A binder at this site has to satisfy two kinds of surface at once. One is a set of loops rich in glutamate, and the other is a helical face where aromatic rings and leucines lie among charges of both signs. Covering the nonpolar side chains means taking water away from their charged neighbours, which is costly unless those charges find new partners.

The target is a HEAT repeat domain-containing protein from Paenibacillaceae: MEDWHNIIHDPNKDIYQKFDEQVDTFWRWSKTVKQEFEWETLYPNWELLNTIFNSLIDTTSYVDWDQRTINNLLFIIGRDNESELLIQKVAEYPKSILFLGKEGLSCSDADTKWQLAHYLTHAKSLQPETEEIILKYFEDQNEYVRRRALLALGILKSKYAEQCALESWRTGMKYQKLAALEVLNQMSSPHYLSLV

The starting binder is a 124-residue nanobody: QVQLQESGGGLVQPGSSLRLSCAASGFYFKRYAMHWVRQAPGKGPEWVSSILGRSELTNYATSVKGRFSISRDNPSKTLYLQMNSLRPEDSAVYYCARSDEEPDSDSDDDIGYRGQGTQVTVSS

Predicted starting complex, target first:
Amino acid sequence: MEDWHNIIHDPNKDIYQKFDEQVDTFWRWSKTVKQEFEWETLYPNWELLNTIFNSLIDTTSYVDWDQRTINNLLFIIGRDNESELLIQKVAEYPKSILFLGKEGLSCSDADTKWQLAHYLTHAKSLQPETEEIILKYFEDQNEYVRRRALLALGILKSKYAEQCALESWRTGMKYQKLAALEVLNQMSSPHYLSLV
Amino acid sequence: QVQLQESGGGLVQPGSSLRLSCAASGFYFKRYAMHWVRQAPGKGPEWVSSILGRSELTNYATSVKGRFSISRDNPSKTLYLQMNSLRPEDSAVYYCARSDEEPDSDSDDDIGYRGQGTQVTVSS
């Protein structure tokens, strides 16, 4: 607790250095634990990491983030898959969540990608680019990422939502079909009744 | 290994509410759909409600829709069923259940694990 005040207010480090160090601290800690179940919840310094993450997002612009910062943002968002507090903070800024949504398309971590697919719904004001990025998540090889992308199109009432729902239905996969029915219902699609 | 422990059942009057809980352990709770199933005396098991791993979808049997609400708290690994406007036909043993397979799968089967159940009796 006391050390946190000194870390947060260190005058010799800018916010980028503070963030890099907090992510590195998490990463080093993660090598010391068995990564089973909800293992990330065992990290003792989530509150400090959240504070510094939020300060980075509130005080910097996405146009100035270098590749190291982007990689660290994408990494730590994926590790915050239980609470989703970090990505919710980014989603307060539509341009920032859209920017990370674009950067995350090349990410290998499904936990980062499904969160980006969902929280892009907070950038509705930036349509049509927002739905164009969500459509790319809809093509992901991971079923859960595709599921969350489809649900996001439904939330946005995207003109693509109905056709993507029909595509998901035709896969025959249980959870793709459930998500398809939900989206068709949200869209008031006449196809909903023919599939139930 | 996988453990599911239901609680919150009891004897109540028609129109009452109850909240069932299910404590889960031994698996990645957030990665699995969870379910409530009930079984009345002399009847087969009846699916009641399902919730997907991050609460992104919920679904209900027509007999309970509008009266029951499923929820989950992933940090505490707990599944809930809020039961409102209870009726005598809701009397049953209620079981918390987990899907048999992780969600990449195409399997439709799938209530593979369940707890011991908690008795709900709605009687005047």

All structures and binding outcomes here come from computation, not measurement. Numbering is sequential along each chain and follows no antibody scheme. Each candidate makes swaps in the best binder so far, the incumbent, and is compared with it. Target residues are always labelled as such, and all others belong to the binder.

At the start, CDR1 meets the target's acidic loops, helped by a salt bridge from framework Lys77 to target Glu38. CDR2 lies across the helical face, and CDR3 rests against target Met173 and Tyr175.

The first candidate combines p.Tyr28Trp and p.Leu52Asn, and predicted affinity decreases sharply. In the incumbent, Tyr28 of CDR1 lies against target Phe37 and hydrogen-bonds to its backbone, while Leu52 of CDR2 covers target Arg147 and Tyr175. Tryptophan lacks the hydroxyl, and asparagine puts a polar amide where a hydrocarbon was. Either could be costly, but the candidate cannot be placed reliably on the target.

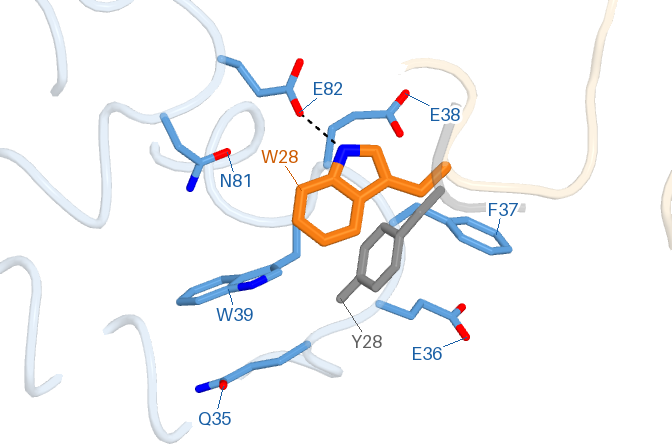
The p.Tyr28Trp swap, with the old side chain in gray, the new one in orange and target residues, including Phe37, Glu38 and Glu82, in blue. Each close-up shows one of several predicted models, with close polar atoms joined by dashes; the description keeps to bonds found in a majority of the models.

With p.Arg54Tyr, p.Asp104Gly and p.Asp108Tyr, the nanobody is expected to be a weaker binder. Arg54 of CDR2 lies against target Trp114 and Tyr144 and donates a hydrogen bond to the backbone of target Asn81, whereas the two CDR3 aspartates only graze the surface. Losing a cation beside aromatic rings is a plausible cost, although the new binding geometry is uncertain.

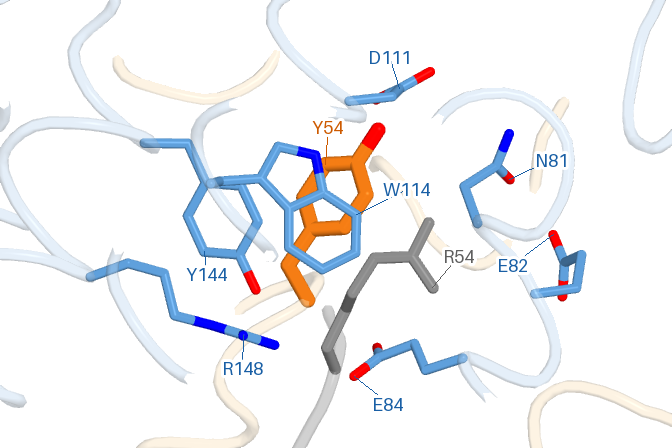
The p.Arg54Tyr swap near target Asn81, Trp114 and Tyr144.

Predicted affinity decreases when p.Tyr28Arg, p.Glu56Gly and p.Pro103Asp come together. Glu56 of CDR2 forms a salt bridge with target Arg147 and a hydrogen bond with target Tyr144, and glycine has no side chain to offer either. The residues touching target Phe37 and Tyr175 change too, and without a dependable model the three effects cannot be separated.

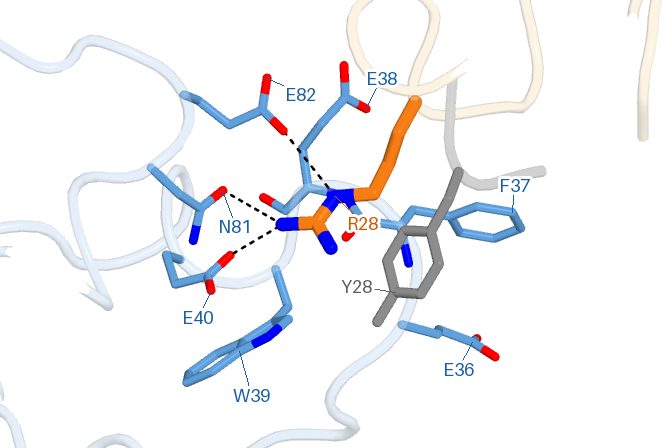
The p.Tyr28Arg swap with target Phe37, Glu40 and Glu82.

The pair p.Phe27Gly and p.Leu57Phe gives what is expected to be a much weaker binder. Leu57 of CDR2 nestles among target Leu151, Leu178, Ala179 and Glu182, while Phe27 merely brushes target Phe37. A rigid ring may fit the leucine's place poorly, or glycine may loosen CDR1. No trustworthy complex emerges to distinguish these ideas.

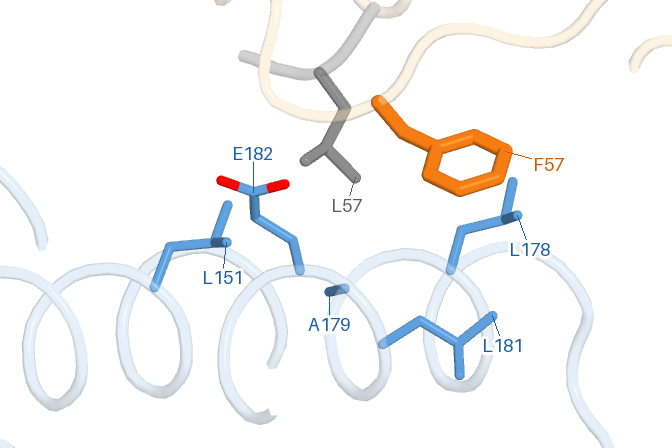
The p.Leu57Phe swap among target Leu151, Leu178, Ala179 and Glu182.

Combining p.Lys30Arg, p.Arg54Ile and p.Asp104Leu greatly decreases predicted affinity. Lys30 of CDR1 pairs with target Glu82 and hydrogen-bonds to target Asn81, roles that arginine could in principle keep. Isoleucine, however, has neither the reach nor the charge of Arg54, and leucine removes a charge from CDR3. The new contacts are unresolved, so position 54 is only a suspect.

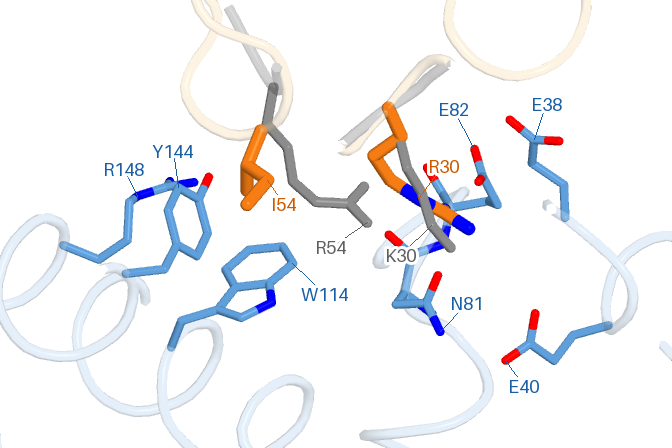
The p.Arg54Ile and p.Lys30Arg swaps, laid onto the earlier design's pose, near target Asn81, Glu82, Trp114 and Tyr144.

A candidate carrying p.Phe29Tyr and p.Arg31His in CDR1 is expected to bind far more weakly. Phe29 hardly reaches target Glu38, but Arg31 forms a salt bridge with target Asp111. Histidine is shorter and mostly neutral, and the added hydroxyl at position 29 might disturb the loop's own packing. The modelled placement is too doubtful to confirm either effect.

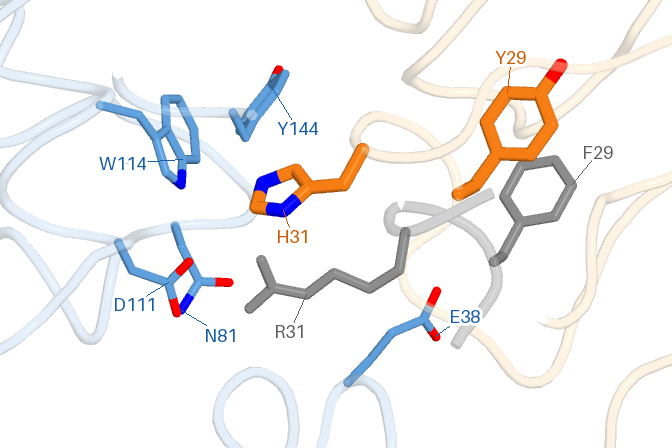
The p.Arg31His and p.Phe29Tyr swaps with target Glu38, Asp111 and Trp114.

For p.Phe29Arg with p.Leu52Tyr, predicted affinity decreases. Position 29, which has little contact with the target, trades a hydrophobic ring for a charge, and position 52 brings a larger side chain to the spot beside target Arg147 and Tyr175. Loop distortion and crowding are both possible, though again the binder finds no convincing position.

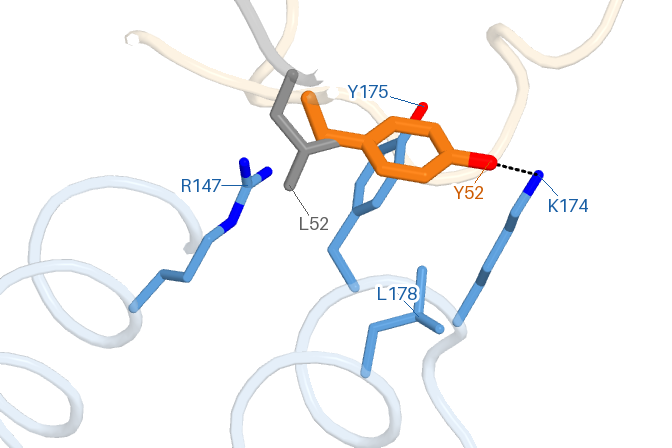
The p.Leu52Tyr swap beside target Arg147, Tyr175 and Leu178.

The CDR3 swaps p.Glu101Arg and p.Asp110Glu increase predicted affinity, and both pass into the new incumbent. Neither new side chain holds a steady contact with the target. Elsewhere, Asp109 gains a salt bridge with target Lys174, which Asp110 had only skimmed, and Asn59 settles against target Leu178. The benefit therefore seems indirect, perhaps through a change in how this very acidic loop arranges itself.

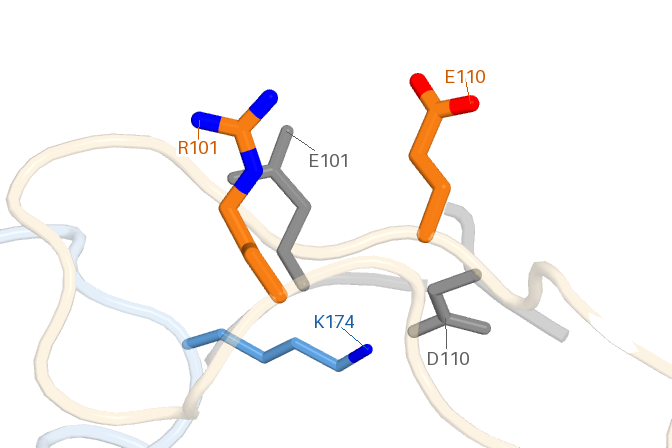
The p.Asp110Glu and p.Glu101Arg swaps with target Lys174.

Adding p.Ser55Thr and p.Gly112Ala is expected to make a weaker binder. Threonine's extra methyl group comes with new CDR2 packing against target Arg148 and Leu151, where serine had no lasting contact. Position 112 stays off the target, but Asp109 loses its packing against target Tyr175. A disturbance of CDR3 may outweigh the added contact.

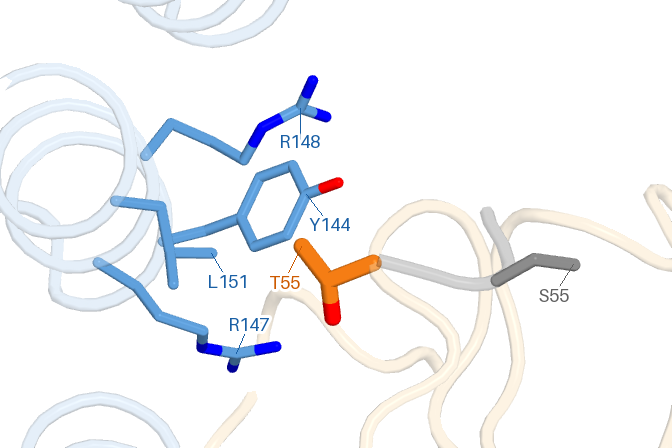
The p.Ser55Thr swap near target Arg147, Arg148 and Leu151.

When p.Ser55Thr is paired with p.Glu102Pro, predicted affinity decreases. Thr55 again meets target Arg148 and Leu151, and position 102 has no stable contact before or after. Target Asp111 loses its salbridge partner, Arg31, and now has Asp104 close by. Repulsion between those carboxylates could contribute, but neither swap can be singled out.

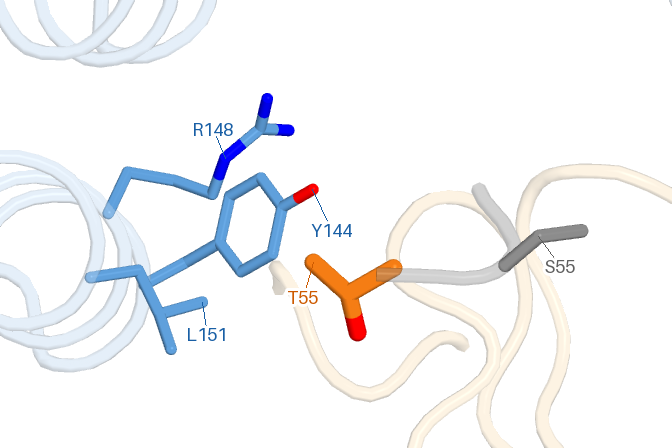
The p.Ser55Thr swap with target Tyr144, Arg148 and Leu151.

Together, p.Glu102Pro and p.Pro103Asp increase predicted affinity greatly, and this candidate becomes the incumbent. In effect, the proline moves one place back along CDR3. Asp103 keeps the contact that Pro103 made with target Tyr175 and adds a backbone hydrogen bond to target Arg147, while Asp106 gains one to the backbone of target Glu143. Moving the rigid residue may let the loop present its polar groups better. The bridge from Arg31 to target Asp111 disappears, so it seems dispensable here. Each swap appeared earlier in a losing candidate, which shows how much the accompanying changes matter.

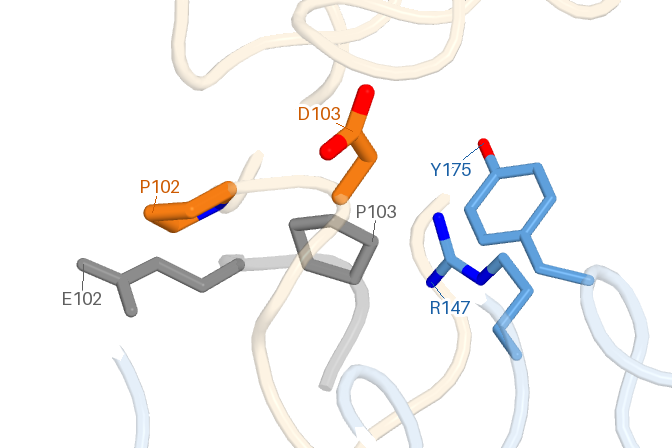
The p.Pro103Asp and p.Glu102Pro swaps beside target Arg147 and Tyr175.

The candidate with p.Tyr28Phe and p.Leu52Phe is expected to be a much weaker binder. In the incumbent, Tyr28 now hydrogen-bonds to target Asn81 and Glu82. Phenylalanine stays against target Phe37 and Glu38 but loses both bonds. Phe52 extends its contacts from target Tyr175 to target Arg147 and Leu178, and Lys30 gains a salt bridge with target Glu84, yet these additions do not compensate. The missing hydroxyl is a plausible cause, although a poor fit at position 52 is not excluded.

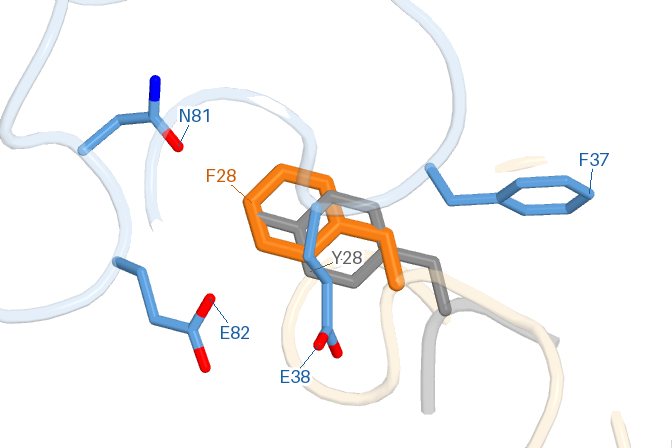
The p.Tyr28Phe swap with target Phe37, Glu38, Asn81 and Glu82.

Introducing p.Asp104Thr and p.Asp109Ser brings a large decrease in predicted affinity. Thr104 preserves the contact with target Tyr144. Ser109 still hydrogen-bonds to target Lys174 and Tyr175, but gives up the salt bridge to the lysine and the packing on the ring. Asp106 and Asp108 also lose their bonds to the target backbone, although Arg31 regains target Asp111. A neutral hydroxyl may be a poor substitute for the carboxylate anchoring this loop.

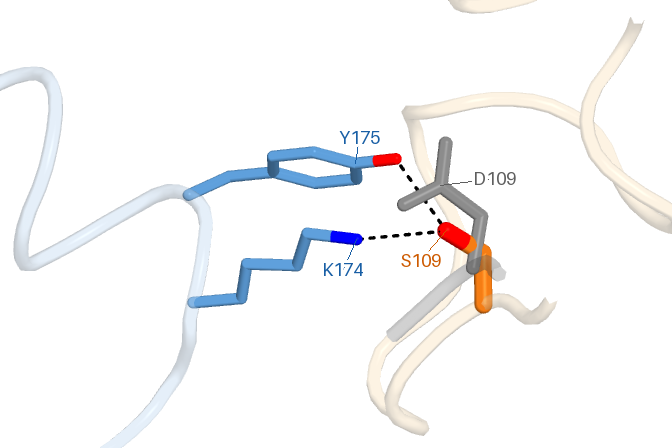
The p.Asp109Ser swap next to target Lys174 and Tyr175.

With p.Asp106Pro, p.Asp108Glu and p.Asp109Pro, a far weaker binder is expected. Glu108 keeps the aspartate's contacts with target Lys174. Pro106 loses the bond to the backbone of target Glu143, and Pro109 retains only packing against target Tyr175. Proline has neither a charge nor a backbone NH, and it restricts the chain, so lost polar contacts and an altered loop are both likely costs.

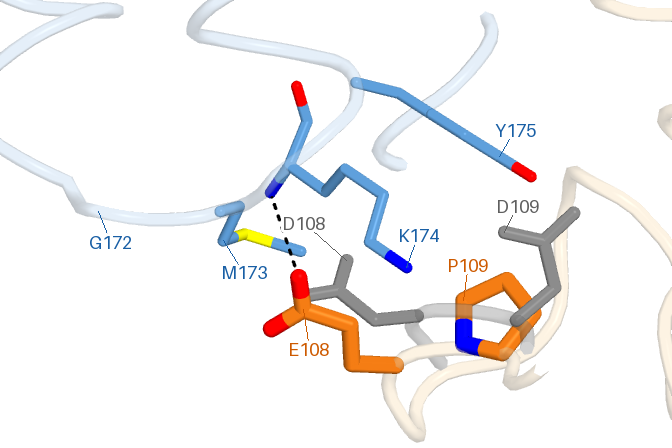
The p.Asp109Pro and p.Asp108Glu swaps near target Met173, Lys174 and Tyr175.

The combination of p.Tyr28Arg, p.Ser55Thr and p.Asp106Glu increases predicted affinity, and all three are carried forward. Arg28 lies against target Phe37 and Glu38, hydrogen-bonds to target Asn81 and the backbone of target Phe37, and adds salt bridges to target Glu40 and Glu82. A long, positively charged donor appears well matched to these acidic loops. Thr55 covers target Arg148 and Leu151, while position 106 exchanges the backbone of target Glu143 for target Asn142. Asp103 also gains a salt bridge with target Arg147. The gain comes despite Asp104 approaching target Asp111, and no one swap can claim it.

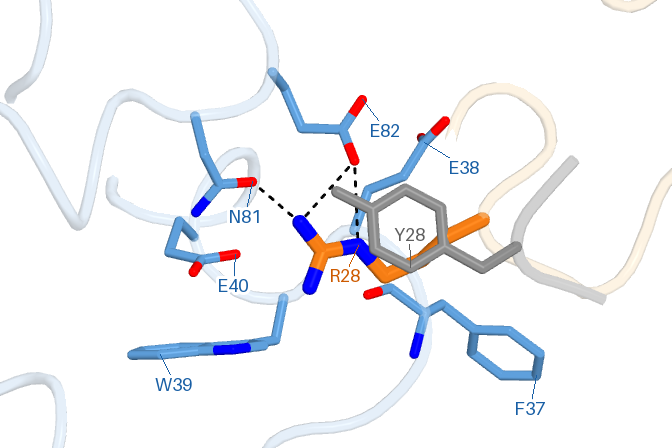
The p.Tyr28Arg swap among target Phe37, Glu40, Asn81 and Glu82.

After p.Asn59Trp, p.Asp104Asn and p.Asp109Trp, predicted affinity decreases steeply. Asn104 relieves the like-charge pairing with target Asp111, and Trp59 reaches target Lys174 as well as target Leu178. Trp109, however, only leans on target Lys174, without the aspartate's salt bridge or hydrogen bonds. Leu52 and Leu57 lose some packing, and Asp103 loses its bridge to target Arg147, though Glu106 gains one to target Arg146. The bulky rings may shift the interface while removing a polar anchor.

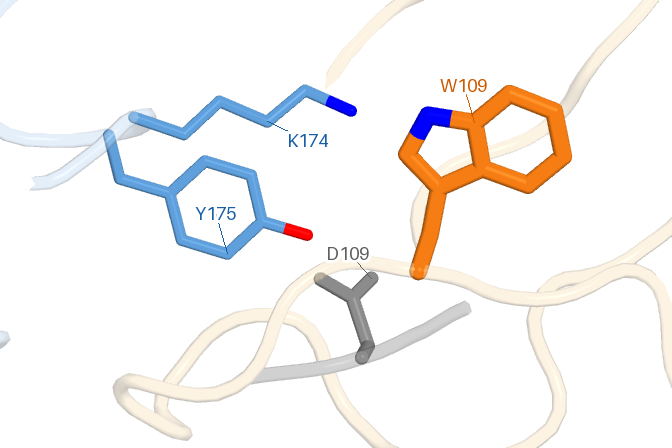
The p.Asp109Trp swap beside target Lys174 and Tyr175.

The CDR1 swaps p.Gly26Arg and p.Phe27Met leave predicted affinity essentially unchanged, so the incumbent stays. Neither original residue has a persistent contact. Arg26 gains none, and Met27 just grazes target Glu38, consistent with both positions lying at the edge of the interface.

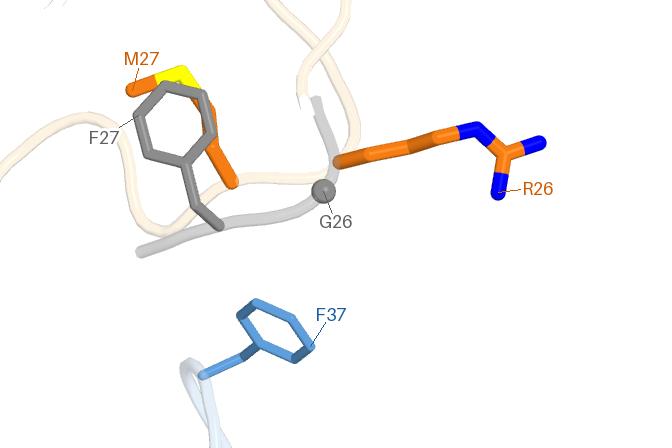
The p.Phe27Met and p.Gly26Arg swaps with target Phe37.

The best design overall carries p.Tyr28Arg, p.Ser55Thr, p.Glu101Arg, p.Glu102Pro, p.Pro103Asp, p.Asp106Glu and p.Asp110Glu. It is expected to be a much stronger binder than the starting nanobody, and its interface is modelled with confidence.

Its sequence is: QVQLQESGGGLVQPGSSLRLSCAASGFRFKRYAMHWVRQAPGKGPEWVSSILGRTELTNYATSVKGRFSISRDNPSKTLYLQMNSLRPEDSAVYYCARSDRPDDSESDDEIGYRGQGTQVTVSS

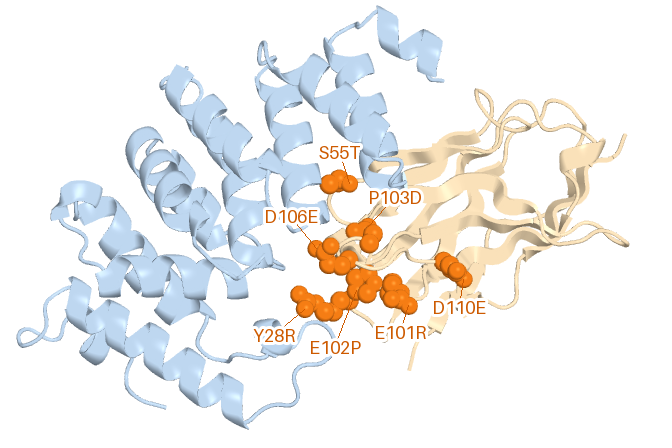
The whole final complex, with the target in pale blue, the binder in pale orange and side chains that differ from the start as orange spheres.

At the target's acidic loops, the predictions favor hydrogen-bond donors and positive charge: Arg28 reaching target Glu40, Asn81 and Glu82, supported by Lys30 and Lys77. On the helical face they favor moderate-sized side chains, with Leu52, Thr55, Leu57 and Asn59 spread over target Leu151, Tyr175 and Leu178, and Arg54 against target Trp114. In CDR3 they favor well-placed carboxylates: Asp103, following Pro102, at target Arg147, Glu106 at target Asn142, and especially Asp109 at target Lys174 and Tyr175.

The predictions disfavor aromatic replacements at positions 52, 57 and 59, tryptophan or phenylalanine at 28, and loss of the charge at 54, 56 or 109. Every candidate changes several residues, so these preferences are inferences from combinations. Taken together, they favor keeping charges and hydrogen bonds paired over adding bulk to touch more of the target.